The target was a cupin type-2 domain-containing protein from bacteria.

Target sequence: MALVHAQPLDVINVHPLAGKLHEVKTHSLLKTGNLQLMRLVLAAGQTVPEHHVPGEITIQCLEGEAVVTTPGREVLLRVGQLTALPPREPHGLEARTDASLLVTILLHA

Starting minibinder, 82 residues: PTLEEQLKAFLYYMENSPEQRRDLERALEKSSEENVLAFLVFPFLQYTPDPNFSEEELEEIEDYLRRYIREKRREIRRRKGQ

A model of the two together, with the target as the first chain:
């Protein structure tokens, strides 16, 4: 099957990948007209340099630990914790351990 | 459009939007290849209207982006006399 993207009412599994973490690449889970879900996969010490997105986002730690950095603030996310960012907020990421994160993006309808 | 056409359009956008260009140049100069790759993959998947890519296509995206990163870093080094 070439499609990894969910359809409406598909059950999306966001459990930790654990031993399979290194086998999975960052990918989109779902994209509708208003919403996108992505699993972001990072190795320990890996960063995502500062960037921004047009809409509001949430970043939830699914496994491991990661730091979200914004101008003037840093927050550490542990398993199950999430943070929200307003539209166009510059931010970067640093994985403290091997990690995967659920990113929810509002796409402006 | 083909995957290659989508990647070319995306990179053109990144290079020609002032805010995106600034962030891209900073990343290319200061971050590892793997971190620049992460920086590019995430917005590419947002840019794409239908990012329903297979594992094989995700690999192709990464391969393309790595070649782009390497080429741009060489270009930056030539401009700076490195």
């Amino acid at each position: 099957m070439a499609l990894v993207h969910a359809q409406p009412l598909d059950v999306i599994n966001v459990h930790p990948l654990a031993g399979k973490l290194h086998e999975v690449k960052t990918h989109s889970l779902l994209k509708t007209g208003n919403l996108q879900l992505m699993r972001l996969v990072l190795a320990a010490g890996q960063t995502v340099p500062e960037h921004h997105v047009p809409g509001e986002i949430t970043i939830q730690c699914l496994e491991g630990e990661a730091v979200v950095t914004t101008p003037g603030r840093e927050v550490l996310l542990r398993v199950g914790q999430l943070t929200a960012l307003p539209p166009r907020e510059p931010h970067g990421l640093e994985a403290r351990t091997d990690a995967s994160l659920l990113v929810t993006i509002l796409l402006h309808a | 459009p083909t995957l290659e056409e989508q990647l070319k359009a995306f990179l053109y956008y990144m290079e020609n939007s002032p805010e995106q260009r600034r962030d891209l140049e900073r990343a290319l100069e200061k971050s590892s290849e793997e971190n620049v790759l992460a920086f590019l993959v995430f917005p590419f998947l947002q840019y794409t209207p239908d990012p329903n890519f297979s594992e094989e296509e995700l690999e192709e995206i990464e391969d393309y982006l790595r070649r782009y990163i390497r080429e741009k870093r060489r270009e930056i080094r030539r401009r700076k006399g490195q």

Every structure and every effect on binding described here was predicted by computation, and none was measured.

## Variant 1: E19Q+D50P

Modelled with the target, the E19Q+D50P variant seemed a far weaker binder than the starting design, which served as the first template. Both replacements lay in binder loops. Glu19 had formed a salt bridge with target Arg88 and had hydrogen-bonded to and packed against target His52, whereas neutral Gln19 only grazed His52. Pro50 met target Lys31, but the binder's neighbouring Pro51 lost its packing against target His5, Ser28 and Lys31. Either disturbance could have been responsible, and neither replacement was kept.

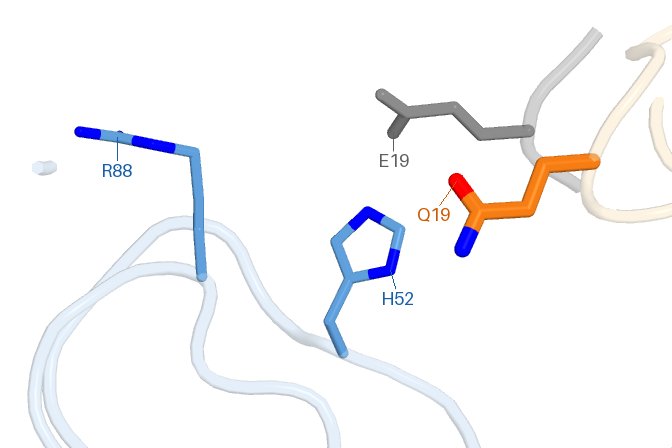
E19Q beside target His52 and Arg88, with the old side chain in gray, the new one in orange and target residues in blue. Each close-up shows one of several predicted models, with close polar atoms joined by dashes; only those that persist from model to model count as bonds in the text.

## Variant 2: A38E+F39G

With A38E+F39G in helix 3, the binder was predicted to underperform the template by a wide margin. Glu38 reached further than alanine, hydrogen-bonding to target Thr26 but also bringing a charge against the target's nonpolar Leu40 and Leu42. Glycine removed the Phe39 ring that had covered target Pro49 and His51, and may have loosened the helix. These possible costs could not be separated, and the pair was dropped.

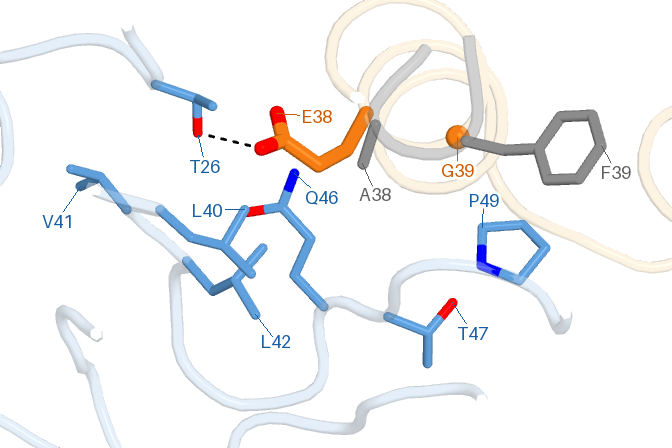
A38E+F39G among target Thr26, Leu40, Leu42 and Pro49.

## Variant 3: E62D

Introduced into helix 4, E62D was a neutral change for predicted binding. Like glutamate, the shorter Asp62 lay against target Lys25 and formed a salt bridge with it, suggesting some freedom in side-chain length here. The template kept Glu62.

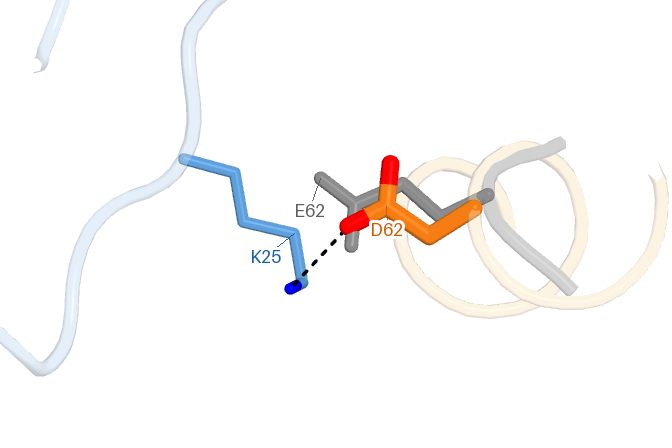
E62D next to target Lys25.

## Variant 4: F39N

The F39N variant appeared to be a much weaker binder in the model. Phe39 in helix 3 had rested on target Pro49 and His51, but with asparagine there the binder could not be placed reliably. A small polar amide was probably a poor substitute for a broad ring on that surface. Phe39 was retained.

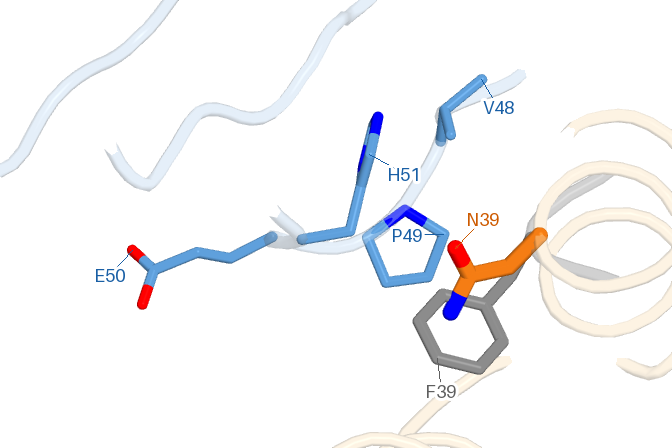
F39N with target Val48, Pro49, Glu50 and His51.

## Variant 5: Q46Y

Assessed with Q46Y, the binder outperformed the template in the prediction. Binder Gln46, late in helix 3, had touched target Ile105 and made a backbone hydrogen bond to target Lys31. Tyrosine preserved both and extended the packing to target Val53, Pro54 and Leu107, while binder Phe42 also reached Val53. The aromatic ring apparently suited this nonpolar patch better than the amide had. This variant became the template.

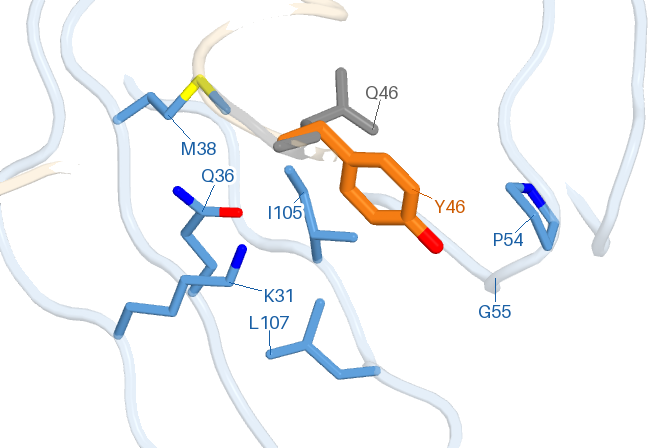
Q46Y among target Lys31, Pro54, Ile105 and Leu107.

## Variant 6: D23Q

In helix 2, D23Q made no appreciable difference to computed binding. Asp23 had sat close to another negative charge, target Glu50. Glutamine removed that pairing, leaned on target His51 and hydrogen-bonded to target His52. These contacts looked favorable and did not explain the absence of a gain. Asp23 stayed.

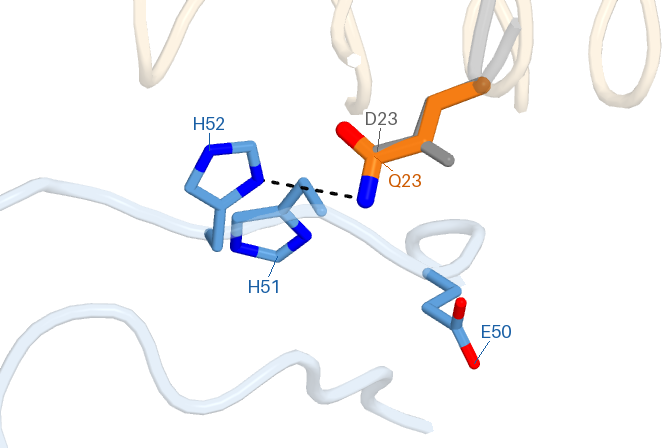
D23Q near target Glu50, His51 and His52.

## Variant 7: F39R

Modelled in the complex, the F39R variant was seemingly a far weaker binder. The Phe39 ring that joined helix 3 to target Pro49 and His51 was gone, and no dependable binding arrangement emerged. Arginine is large but flexible and charged, so bulk alone was evidently not enough here. The template was unchanged.

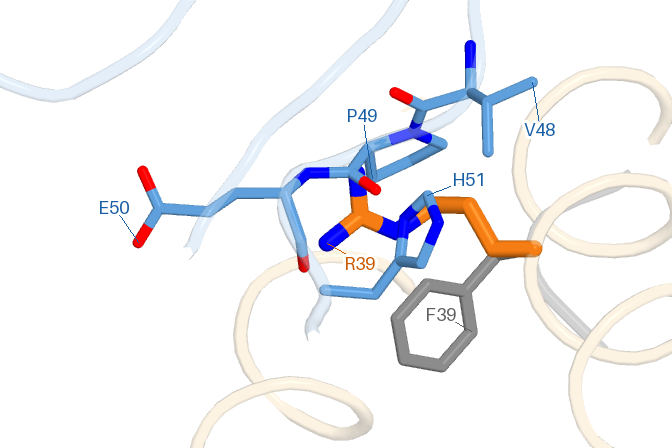
F39R, superimposed on the template's pose, with target Val48, Pro49, Glu50 and His51.

## Variant 8: E62K

The binder carrying E62K was predicted to underperform the template. Lys62 in helix 4 still touched target Lys25, but a salt bridge had become a meeting of positive charges, a plausible source of the penalty. Binder Glu55 and Glu59 formed salt bridges with that target lysine instead, while binder Glu19 lost its bridge to target Arg88. The replacement was discarded.

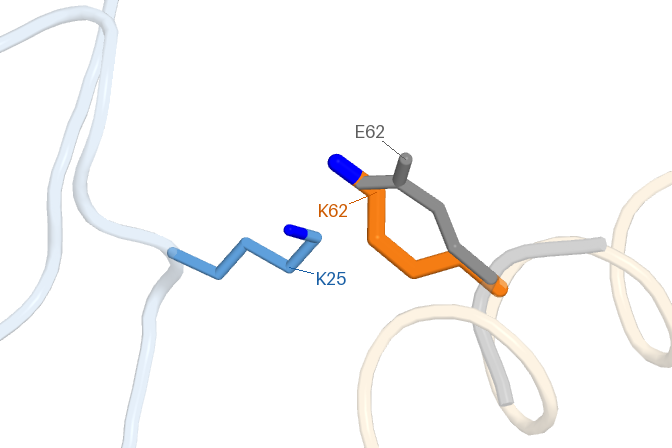
E62K beside target Lys25.

## Variant 9: E19W+T48W

Placed in the binder's loops, E19W+T48W was a large setback for predicted binding. Trp19 maintained the contacts with target His52 but could not form the salt bridge to target Arg88. Trp48 merely preserved threonine's backbone hydrogen bond to target Lys31. Binder Phe42 also lost contact with target Leu40 and His51, and binder Tyr46 with target Val53, so one or both bulky rings may have shifted helix 3. Neither was kept.

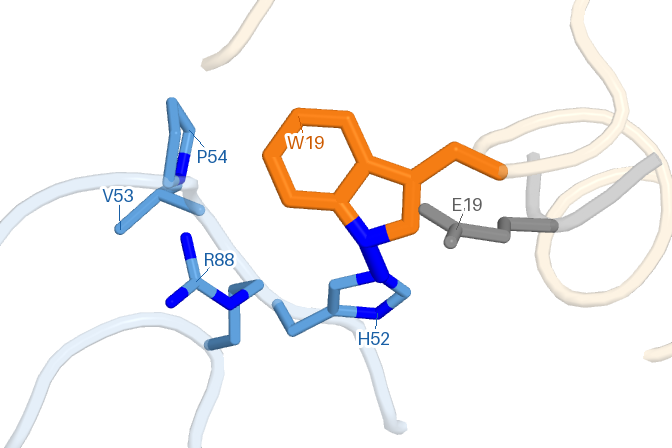
E19W with target His52, Val53, Pro54 and Arg88.

## Variant 10: F42V+N52Y

As modelled, the F42V+N52Y variant seemed no different from the template as a binder. Phe42 in helix 3 had contacted target Met38, Leu40, His51, Val53, Val103 and Ile105, of which the smaller valine reached only Met38 and Leu40. In the following loop, Tyr52 exchanged asparagine's contacts with target His5 for packing on target Leu3, Val4 and Leu30 and a hydrogen bond to the backbone of target Lys31. A gain there may have offset a loss at position 42, but neither replacement was tested alone or carried forward.

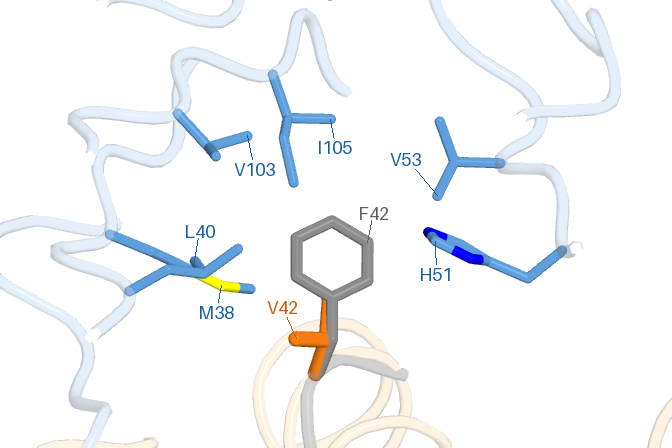
F42V among target Met38, Leu40, His51, Val53, Val103 and Ile105.

## Variant 11: D23F+E62L

With D23F+E62L, the binder fell short of the template in the prediction. Phe23 in helix 2 removed the like-charge pairing with target Glu50 and lay along target Glu50, His51 and His52. Leu62 in helix 4 touched target Lys25 without a salt bridge, which binder Glu59 supplied instead. Nonpolar side chains may have been ill suited to these polar surroundings, though the cost could not be assigned to either. The template stood.

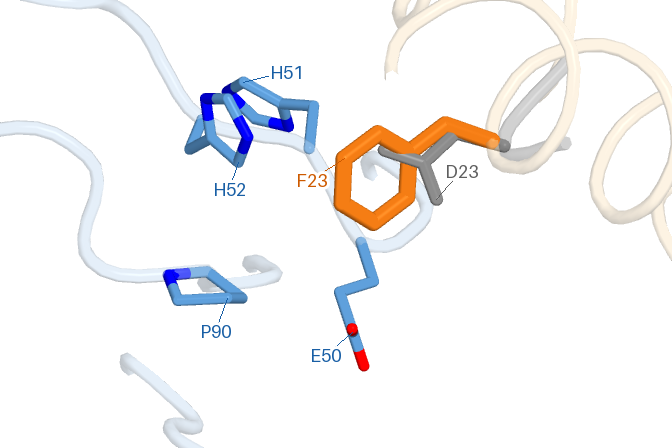
D23F near target Glu50, His51, His52 and Pro90.

## Variant 12: N35D+N52G

Introduced together, N35D+N52G improved predicted binding. Asp35 in helix 3 reproduced asparagine's hydrogen bonds to target Thr47 and its packing on target Thr47 and Pro49. In the loop, Gly52 gave up the hydrogen bond to the backbone of target His5 and scarcely reached that residue. Binder Tyr46 also lost touch with target Val53. The contacts did not account for the gain, which might have come from the new charge or from glycine's backbone freedom. Both replacements entered the template.

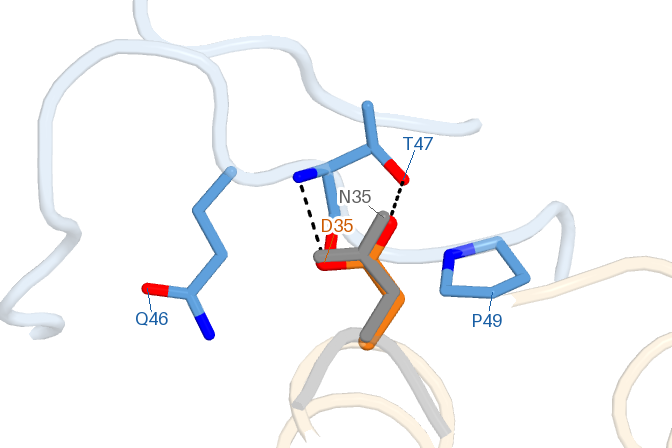
N35D beside target Gln46, Thr47 and Pro49.

## Variant 13: P43F

The P43F variant, modelled with the target, appeared to be a stronger binder. Pro43 in helix 3 had made no consistent contact, whereas phenylalanine settled against target His51 and Val53. Binder Gln20 and Asp23 gained hydrogen bonds to target His52, and binder Tyr46 regained target Val53, although binder Glu19 and Phe42 lost some packing. Both the added nonpolar surface and the removal of a helix-straining proline could have helped. P43F was carried forward.

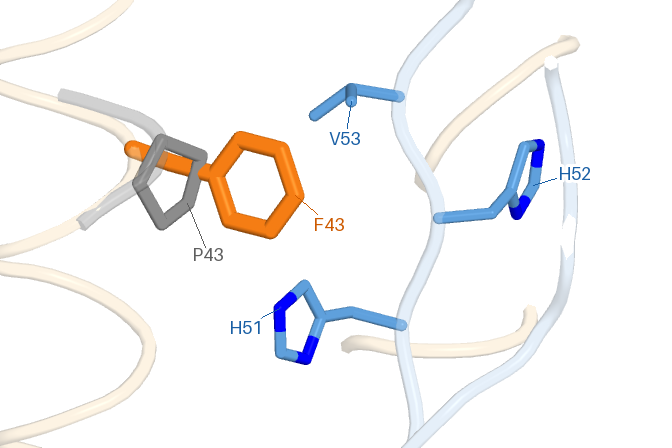
P43F with target His51, His52 and Val53.

## Variant 14: E62N

Assessed with E62N, the binder was predicted to perform like the template. Asn62 in helix 4 stayed against target Lys25 without the salt bridge, and binder Leu58 lost its contact with that lysine. The bridge therefore seemed dispensable, suggesting that the earlier cost of E62K came more from adding a positive charge than from removing a negative one. Glu62 remained.

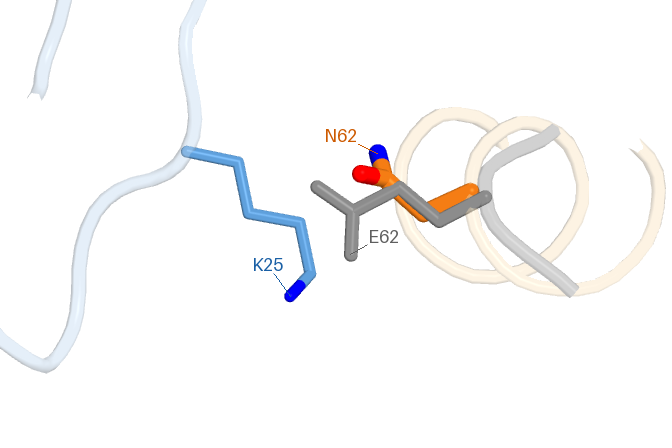
E62N next to target Lys25.

## Variant 15: F39Y

In helix 3, F39Y was a setback for computed binding. Tyrosine covered target Pro49 and His51 as phenylalanine had, but binder Asp35 lost its packing on Pro49. In the binder's loop, Pro51 lost contact with target His5 and Ser28 while Asp50 gained hydrogen bonds to them. Keeping a ring cost less than asparagine or arginine had, yet the added hydroxyl may have altered how the binder sat. Phe39 was kept.

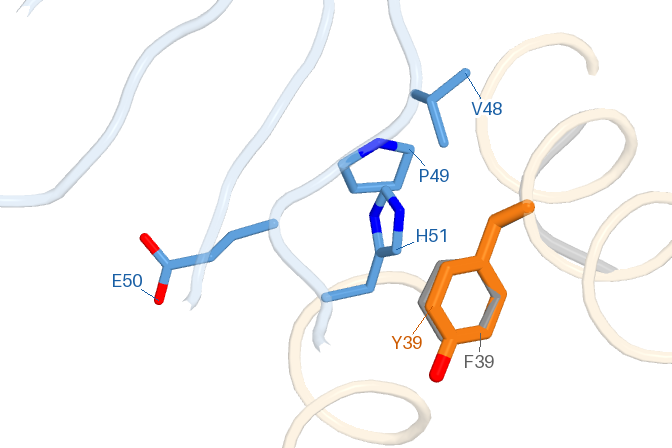
F39Y with target Val48, Pro49, Glu50 and His51.

## Variant 16: L45N

In the modelled complex, the L45N variant seemed to bind about as well as the template. Leu45 in helix 3 had lain against target Thr26, His27 and Met38. Asparagine retained the Met38 contact and the backbone hydrogen bond to target Gln36, and added a hydrogen bond to the backbone of target Ser28. That polar contact may have compensated for the lost packing. The template kept leucine.

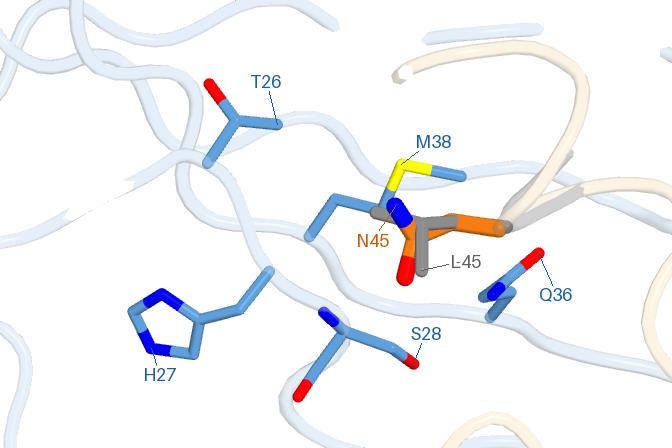
L45N among target Thr26, His27, Ser28, Gln36 and Met38.

## Variant 17: F43Y

The binder with F43Y underperformed the template in the prediction. Tyr43 in helix 3 still met target His51 but lost phenylalanine's contact with target Val53. It hydrogen-bonded to the backbone of target His52, while binder Gln20 ceased to do so. The hydroxyl thus appeared to displace an existing bond at the expense of nonpolar packing. Phe43 stayed.

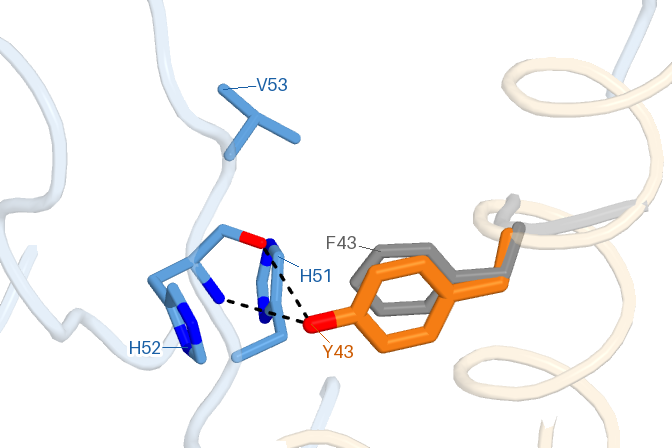
F43Y beside target His51, His52 and Val53.

## Variant 18: E34L

Introduced early in helix 3, E34L was neutral for predicted binding. Leucine preserved the hydrogen bond from the binder's backbone to target Gln46 and added packing against that residue. Because the bond came from the main chain, the side chain probably mattered little. The replacement was not adopted.

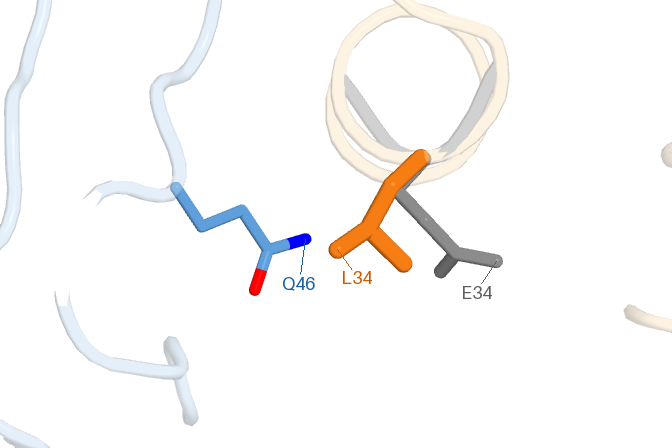
E34L next to target Gln46.

## Final design

The best design was variant 13, carrying N35D+P43F+Q46Y+N52G. It was predicted to bind far better than the starting design, and its interface was modelled with confidence.

Final sequence: PTLEEQLKAFLYYMENSPEQRRDLERALEKSSEEDVLAFLVFFFLYYTPDPGFSEEELEEIEDYLRRYIREKRREIRRRKGQ

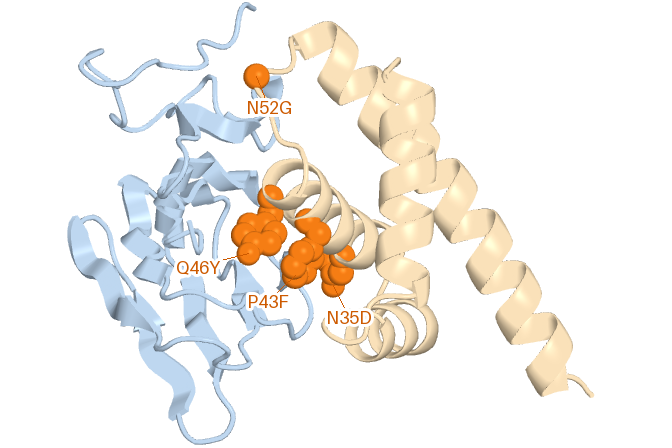
The whole final complex, with the target in pale blue, the binder in pale orange and the N35D+P43F+Q46Y+N52G replacements as orange spheres.

## What the predictions favored

The predictions favored an interface carried by aromatic residues on binder helix 3. Phe39 covered target Pro49 and His51, Phe43 met target His51 and Val53, and Tyr46 reached target Val53, Ile105 and Leu107. Positions 39 and 43 both preferred phenylalanine to tyrosine, and every variant without a ring at 39 fared far worse. Binder Phe42 also packed broadly, though valine was tolerated there when accompanied by N52Y.

Around this core, binder Asp35 hydrogen-bonded to target Thr47 and was favored together with Gly52 in the loop, their separate contributions unknown. Backbone hydrogen bonds joined binder position 34 to target Gln46, position 45 to target Gln36, and positions 46 and 48 to target Lys31. The binder accepted glutamine at 23, leucine at 34, asparagine at 45, and aspartate or asparagine at 62, so an extra contact or salt bridge did not by itself mean better predicted binding.

The predictions argued against lysine at binder position 62, facing target Lys25, and against the nonpolar pair D23F+E62L. Both variants that replaced binder Glu19 fared far worse, which supported keeping it, although each carried another replacement and the final model lacked its salt bridge to target Arg88. Overall, they favored aromatic rings over the target's nonpolar surface, with acidic or neutral polar side chains at the edges.